# Side-chain replacements in a minibinder against dTDP-4-dehydrorhamnose 3,5-epimerase

The target is bacterial dTDP-4-dehydrorhamnose 3,5-epimerase.

Target sequence: MIFRNTIFEGAKLIDVERHADARGMFGRVFCAEEFRAQGLPDTFVQQNISVSARRGTLRGMHYQVAPHAEAKLVRCTRGAIIDVILDLRPESSTFMQWAGFELTAENLTQLLVPQGFAHGFQTLADDTEVNYLVSYPYTPAAERGVRWDDPVAAISWPMVPTEMSDKDRNWPDLDV

Starting binder sequence: MRLDQIVRVEVRPLVPRSPALRGAWQVALHYAEGGFTPYPKGAIRSEAEARRVAAEFQPYADENLRRRRQ

Here is the predicted structure of the unmutated complex.
């Protein structure tokens, strides 16, 4: 795997090393030893899949509060997304900054989202599939969110959301 | 700020439904290592101001691309 830095301490882009032959390709998408060697989280306890029917579907922004915070390893397995992370770590030099990343079935690039980030994405194609690992179980009582149109975060999404849950429409304004 | 990593500067309207973001703009800074961030943090209230901000960063993108082609 090839690890690339981002502007955020502990957030990495991860590229698949592709080995092609007459059958197609093989590539490793997770290795605990390689992640440990990079100083990244190396233990994930749940794996989730989402399939979004409509282009422009928006999911997020989600995080869990300590002591139930999770890291995420995210990839797009069909279609394409813009994946967005917002740094909520109060002591971070990048506190309240966000970045967007293009994750696609074609590029197979993964994003490692550290603990203390809000995470969301918008789909760029119909029938987009996202696969992700999490380092801590889904814990409803600890779940928090940042609304997609929060005026302080001021996230640039590629399009008007075409589908979004009521929960994601209604996250409270950030109080910073 | 990772000024030596900027390879593209993009001016774009925000796509919000919130009244606070209506008619707002952003400058997106795209990095050689991947991803993009807004500058400044938050929304810009006019296209003209967004283009002024972008013009301040365009020389960095031009220089960084030039160095990477050598």
């Amino acid at each position: 795997m090839i690890f690339r830095n981002t502007i955020f301490e502990g957030a990495k882009l991860i590229d698949v090393e592709r080995h092609a032959d007459a059958r197609g390709m093989f590539g490793r998408v997770f290795c605990a030893e390689e992640f440990r060697a990079q100083g990244l989280p190396d233990t994930f306890v749940q794996q989730n899949i989402s399939v979004s029917a409509r282009r422009g579907t928006l999911r997020g922004m989600h995080y869990q509060v300590a002591p139930h915070a999770e890291a995420k390893l995210v990839r797009c397995t069909r279609g394409a997304i813009i994946d967005v992370i917002l740094d909520l770590r109060p002591e971070s030099s990048t506190f309240m900054q966000w970045a967007g990343f293009e994750l696609t079935a074609e590029n197979l690039t993964q994003l490692l989202v550290p603990q203390g980030f809000a995470h969301g994405f918008q789909t760029l194609a119909d029938d987009t599939e996202v696969n992700y690992l999490v380092s801590y179980p889904y814990t409803p009582a600890a779940e928090r969110g940042v609304r997609w149109d929060d005026p302080v975060a001021a996230i640039s999404w590629p399009m008007v959301p075409t589908e979004m849950s009521d929960k994601d429409r209604n996250w409270p304004d950030l109080d910073v | 700020m990772r000024l030596d990593q900027i390879v593209r500067v993009e001016v774009r309207p925000l796509v919000p439904r919130s009244p606070a973001l209506r008619g707002a703009w952003q400058v997106a800074l795209h990095y050689a290592e991947g991803g993009f961030t807004p500058y400044p943090k938050g929304a810009i209230r006019s296209e003209a101001e967004a283009r002024r901000v972008a013009a301040e960063f365009q020389p960095y993108a031009d220089e960084n691309l030039r160095r990477r082609r050598q």

All structures and binding outcomes described here come from computation, and none has been measured.

## Trial 1: Ala20Gly

The starting design serves as the first parent, meaning the best design so far. Ala20Gly removes a methyl group from a binder loop that grazes the target's Pro151. Predicted binding is essentially unchanged, and the parent stays. Gly20 has no lasting target contact, and binder Arg2 loses touch with target Ile7. The methyl group probably contributes little.

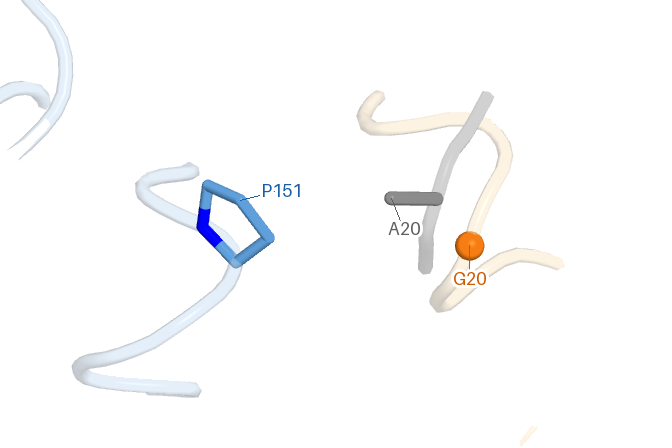
Ala20Gly near target Pro151, with the old side chain in gray, the new residue in orange and the target in blue. Throughout, dashed lines are the polar contacts of just the one model drawn; only those that persist from model to model count as bonds in the text.

## Trial 2: Pro38Met

Pro38Met places a long, flexible side chain in the binder's third strand, where proline rests against target Trp98. By the model, the variant is about as likely to bind as the parent, which is retained. Met38 reaches both Trp98 and Ser156 of the target, and the binder shifts. Its Arg17 leaves target Trp148 for Asp149, Ala154 and the Ile155 backbone, while its Leu14 and Leu21 lose target Ser156 and Pro151, respectively. These gains and losses may cancel.

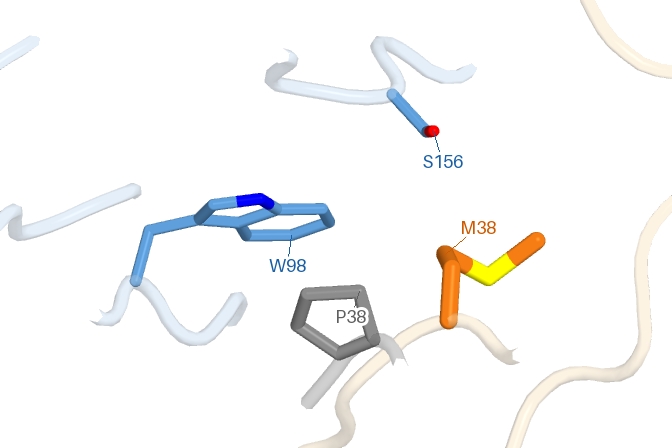
Pro38Met with target Trp98 and Ser156.

## Trial 3: Phe36Leu

Binder Phe36, in the third strand, lies against target Ile82, Trp98 and Gly100, and its backbone hydrogen-bonds to that of Gly100. Phe36Leu exchanges the ring for a smaller aliphatic group. The replacement is predicted to diminish binding sharply and is discarded. The model can no longer place the binder with confidence, which suggests that hydrophobicity alone cannot substitute for the ring's size and flat shape.

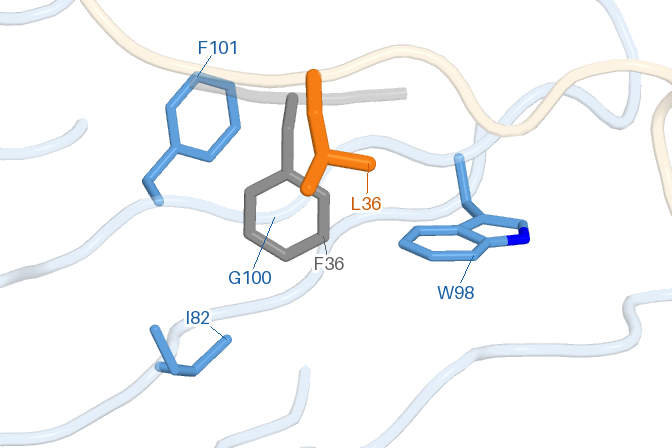
Phe36Leu, overlaid on the parent's pose, with target Ile82, Trp98, Gly100 and Phe101.

## Trial 4: Phe36Ile

Phe36Ile puts a beta-branched residue, generally well suited to strands, in place of the ring that meets target Ile82, Trp98 and Gly100. This variant is far less likely to bind, by the model, so Phe36 stays. No reliable binding arrangement emerges. A preference for strands apparently cannot make up for the missing aromatic surface.

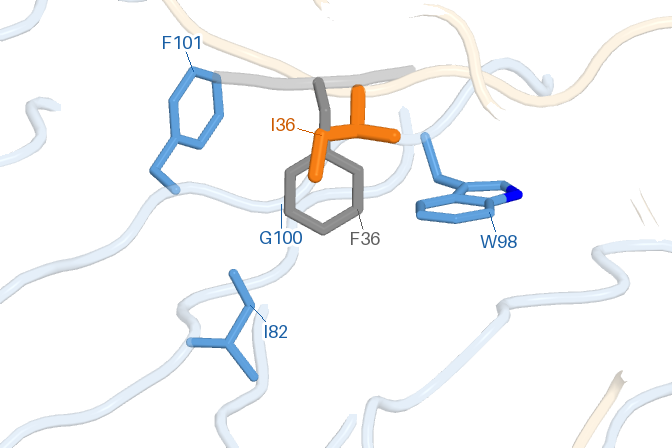
Phe36Ile with target Ile82, Trp98, Gly100 and Phe101.

## Trial 5: Arg17Glu

Arg17Glu reverses the charge of a binder loop residue that leans on target Trp148. It is predicted to boost binding, and the variant becomes the parent. Glu17 keeps the Trp148 contact and adds a salt bridge to Arg169, in a target helix. Charge complementarity is the likely reason: both side chains offer methylene groups to the tryptophan, but only glutamate attracts the nearby arginine.

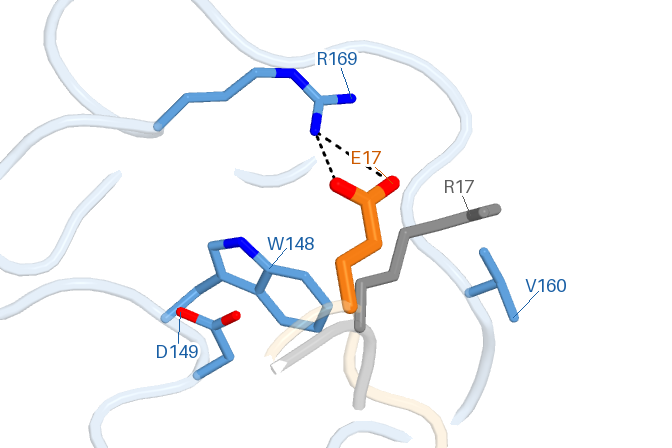
Arg17Glu with target Trp148, Asp149, Val160 and Arg169.

## Trial 6: Phe36Thr

Phe36Thr introduces a small, partly polar side chain where the binder's ring contacts target Ile82, Trp98 and Gly100. The model makes binding much less likely, and the Glu17 parent stands. The binder's position becomes uncertain, so no new contacts can be assigned. Threonine presumably covers too little of this nonpolar patch.

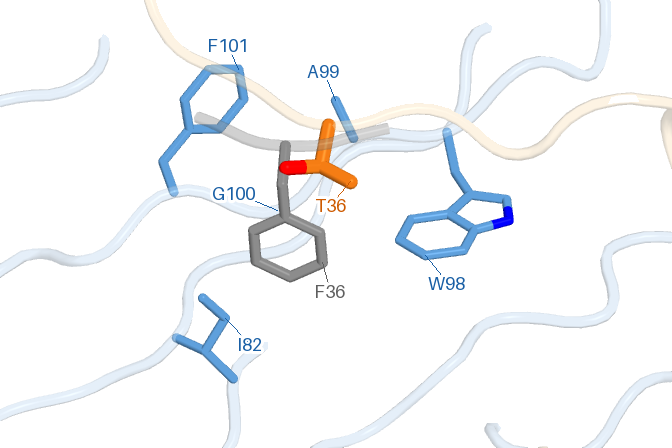
Phe36Thr with target Ile82, Trp98, Ala99, Gly100 and Phe101.

## Trial 7: Ser18Ile

Ser18, in a binder loop, touches target Asp149 and hydrogen-bonds to it through the binder backbone. Ser18Ile makes this residue larger and nonpolar. Predicted binding holds level, and the parent is kept. Ile18 preserves both interactions and reaches target Pro151, while the backbone of binder Glu17 gains a hydrogen bond to Asp149. The tolerance may arise because a backbone bond does not need serine's hydroxyl.

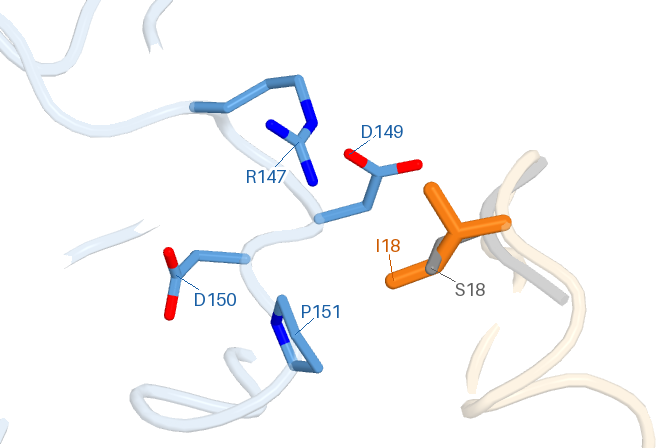
Ser18Ile with target Arg147, Asp149, Asp150 and Pro151.

## Trial 8: Ser18Arg

Ser18Arg brings a positive charge to the same loop position, where serine contacts target Asp149. The variant is neither more nor less likely to bind, by the model, and is not carried forward. Arg18 touches target Asp149 and Pro151 and forms a salt bridge with Asp173. The backbone bond to Asp149 now comes from binder Glu17 instead of residue 18. Arg18 also approaches target Arg147, and repulsion there may offset the salt bridge.

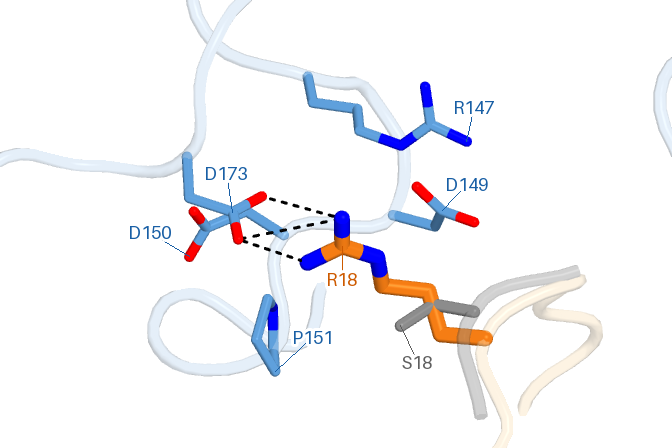
Ser18Arg with target Arg147, Asp149, Asp150, Pro151 and Asp173.

## Trial 9: Phe36Val

Phe36Val substitutes a short, branched hydrocarbon for the binder ring seated on target Ile82, Trp98 and Gly100. Predicted binding is greatly diminished, and the parent keeps phenylalanine. The variant yields no dependable pose. As with leucine, isoleucine and threonine, the side chain seems to lack the bulk or flatness that this site favors.

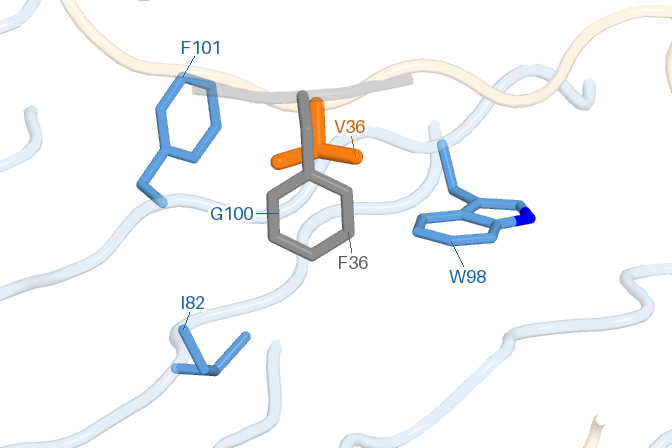
Phe36Val, superimposed on the parent's pose, with target Ile82, Trp98, Gly100 and Phe101.

## Trial 10: Ala28Leu

Ala28Leu enlarges a residue in the binder's second strand that makes no consistent target contact. By the model, the result is more likely to bind, and it becomes the parent, carrying Arg17Glu + Ala28Leu. Leu28 settles against target Trp98 and Ser156, and the backbone of binder Glu17 bonds to target Asp149. Meanwhile, Ser156 loses its packing with binder Arg12 and its hydrogen bond with binder Gln26. Leucine probably fills a gap that alanine leaves open, burying enough nonpolar surface to outweigh those losses.

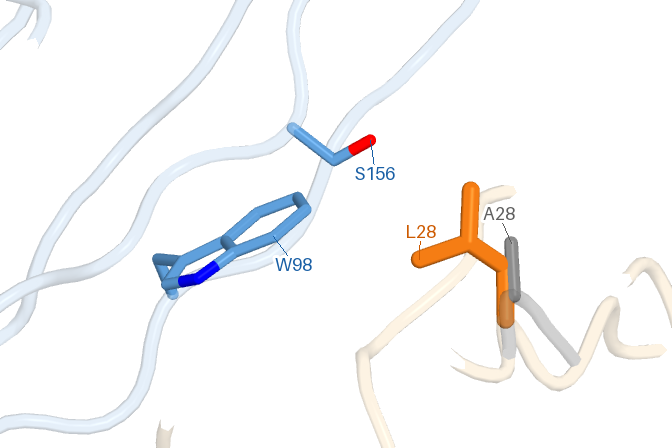
Ala28Leu with target Trp98 and Ser156.

## Trial 11: Arg2Asn

Arg2Asn shortens and neutralizes a loop residue near the binder's N-terminus that rests on target Ile7. The model sees no appreciable change in binding, so Arg2 remains. Asn2 has no persistent target partner, although binder Glu33 gains a hydrogen bond to the backbone of target Asn5. The arginine's contact appears to be minor or easily compensated.

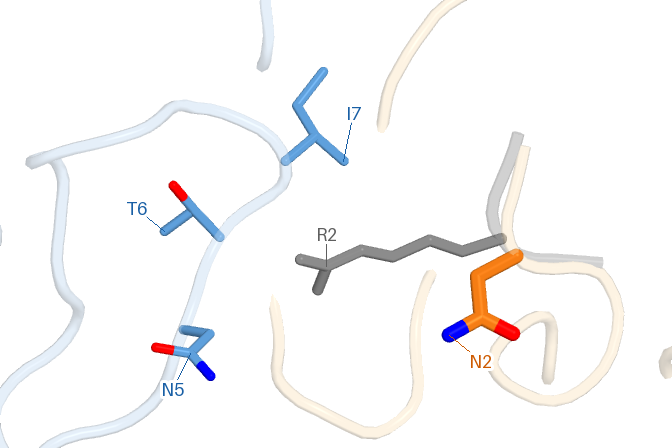
Arg2Asn with target Asn5, Thr6 and Ile7.

## Trial 12: Ser18Asn

Ser18Asn offers an amide in place of the hydroxyl on the binder residue that touches and bonds to target Asp149. Binding is predicted to stay about the same, and the parent is unchanged. Asn18 retains those interactions and adds a hydrogen bond to the Asp149 backbone, while binder Leu21 parts from target Ala154. The added bond may gain little because it competes with water.

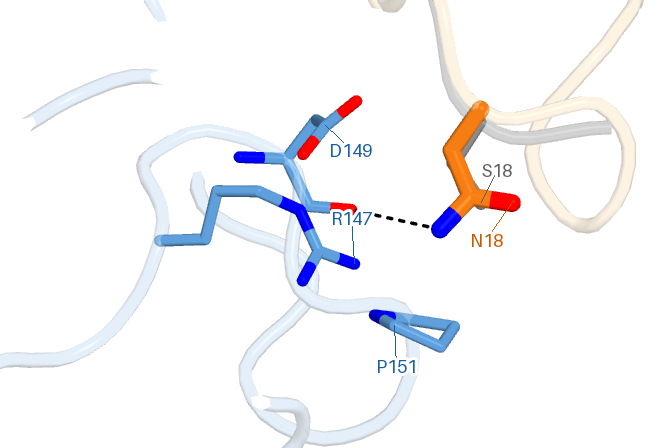
Ser18Asn with target Arg147, Asp149 and Pro151.

## Trial 13: Pro16Ala

Pro16Ala removes a backbone-constraining ring from a binder loop position that only brushes target Trp148 and Asp149. This replacement is predicted to boost binding and joins Glu17 and Leu28 in the parent. Ala16 touches the same residues just as lightly, so its own contacts do not explain the gain. Elsewhere, binder Gln26 recovers its hydrogen bond to target Ser156, and binder Lys41 meets target Gln97. A less constrained loop may let the binder seat itself better.

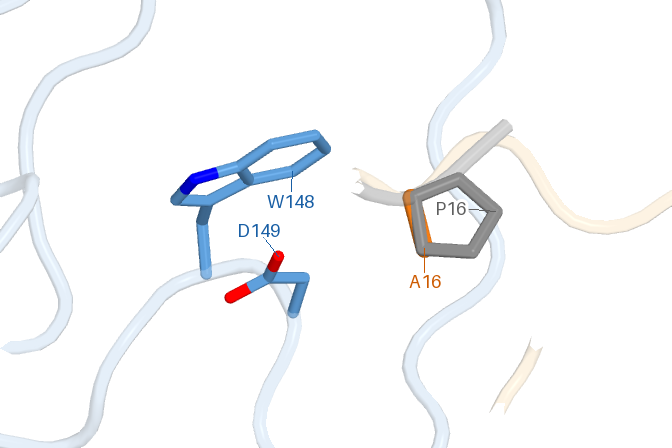
Pro16Ala with target Trp148 and Asp149.

## Trial 14: Thr37Gln

Thr37, in the binder's third strand, sits against target Ile7 and Ala99, and Thr37Gln extends its polar reach. The modelled likelihood of binding hardly moves, and threonine is retained. Gln37 keeps both contacts and hydrogen-bonds to target Gln97. Binder Tyr31 also meets target Ile7, but binder Gln26 loses its bond to target Ser156, possibly an even exchange.

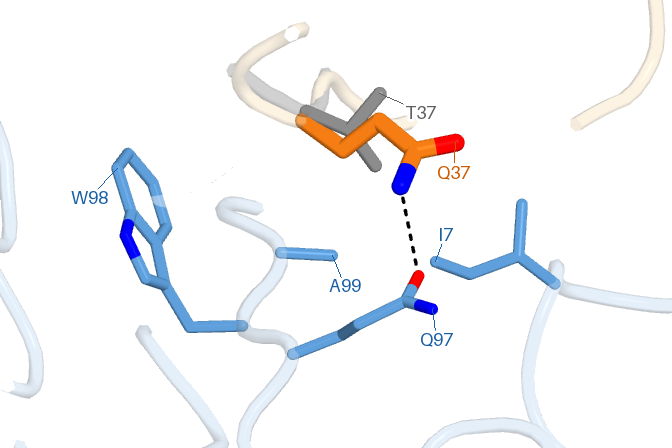
Thr37Gln with target Ile7, Gln97, Trp98 and Ala99.

## Trial 15: Tyr39His

Tyr39His swaps one aromatic ring for another at a binder loop position without regular target contact. It is predicted neither to boost nor to diminish binding, and the parent stays. His39 likewise finds no stable partner, which may explain the tolerance. Binder Ala20, Gln26 and Lys41 lose their respective interactions with target Pro151, Ser156 and Gln97 at no evident cost.

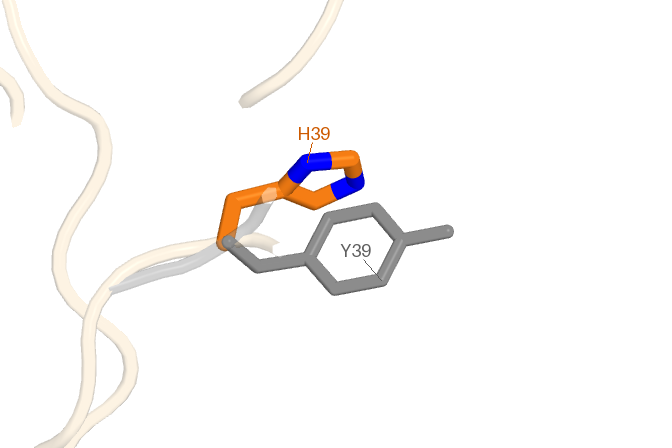
Tyr39His, with no target residue near enough to draw.

## Trial 16: Glu33Thr

Glu33Thr removes the charge from a binder loop residue whose backbone hydrogen-bonds to target Arg4. By the model, variant and parent are about equally likely to bind, so Glu33 is kept. Thr33 makes the same bond, suggesting that the main chain matters more here than the negative charge.

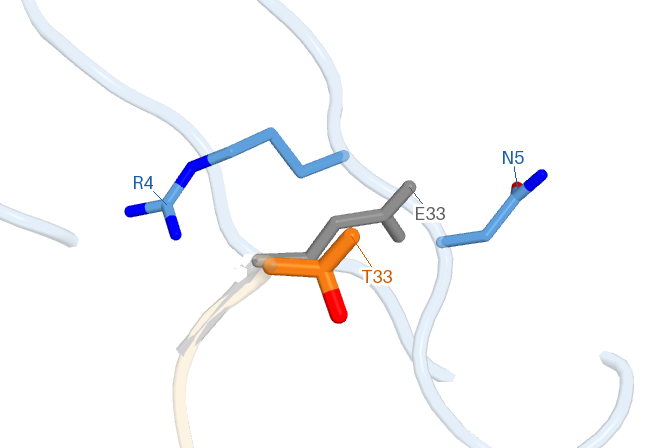
Glu33Thr with target Arg4 and Asn5.

## Trial 17: Ser46Thr

Ser46Thr adds a methyl group to a binder loop residue that does not engage the target. Predicted binding is much as before, and the replacement is not adopted. Thr46 also stays clear of the target, probably too far away for so small a change to matter.

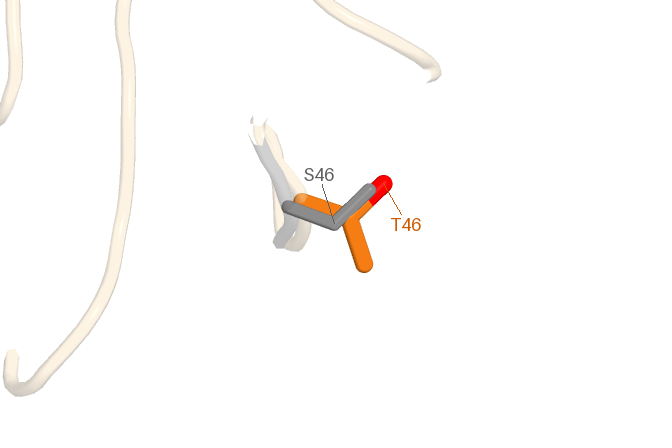
Ser46Thr, with no target residue within drawing distance.

## Trial 18: Pro38Met

Pro38Met is now applied to the parent carrying Ala16, Glu17 and Leu28, in which the strand proline still lies on target Trp98. Here it is predicted to diminish binding, and Pro38 stays. Met38 contacts Trp98 but, unlike in trial 2, not target Ser156. Binder Gln26 loses its hydrogen bond to Ser156, and binder Lys41 leaves target Gln97. Leu28 may now occupy space that methionine could use in the starting design, although the parents differ at three positions and that cause is not isolated.

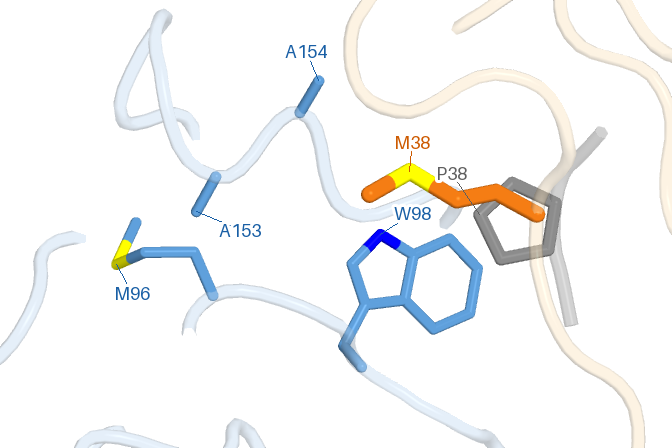
Pro38Met with target Met96, Trp98, Ala153 and Ala154.

## Final design

The best design carries Pro16Ala + Arg17Glu + Ala28Leu. By the model, it is far more likely to bind than the starting design, and its interface is predicted with confidence.

Final binder sequence: MRLDQIVRVEVRPLVAESPALRGAWQVLLHYAEGGFTPYPKGAIRSEAEARRVAAEFQPYADENLRRRRQ

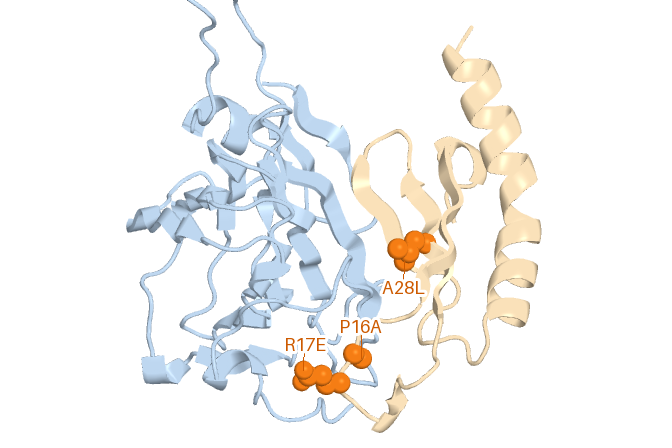
The final complex, with the target in pale blue, the binder in pale orange and the side chains of Pro16Ala + Arg17Glu + Ala28Leu as orange spheres.

## What the target wants from a binder

The predictions favor close nonpolar packing around target Trp98. Binder Phe36 appears to be the anchor, covering target Ile82, Trp98 and Gly100 while pairing with the Gly100 backbone. All four smaller replacements are strongly disfavored, and other aromatic residues remain untested. Leucine is preferred to alanine at binder position 28, where it reaches target Trp98 and Ser156. In the final design, compact proline suits binder position 38 better than methionine.

Along the target loop from Trp148 to Val160, the predictions favor glutamate over arginine at binder position 17, where it can rest on Trp148 and pair with nearby target Arg169. They also favor alanine over proline at binder position 16. Binder Leu14, Val15 and Leu21 supply nonpolar contacts to this loop and Gln26 supplies hydrogen bonds, though no trial tests these positions directly.

Binder positions 18 and 33 hydrogen-bond through their backbones and tolerate the side chains tried, as do positions 2, 20, 37, 39 and 46. An extra hydrogen bond or salt bridge does not by itself boost predicted binding, especially when it comes with lost contacts or a neighboring like charge. The changes the model argues against are shrinking binder residue 36, restoring the positive charge at 17, and putting methionine at 38 once the three adopted replacements are in place.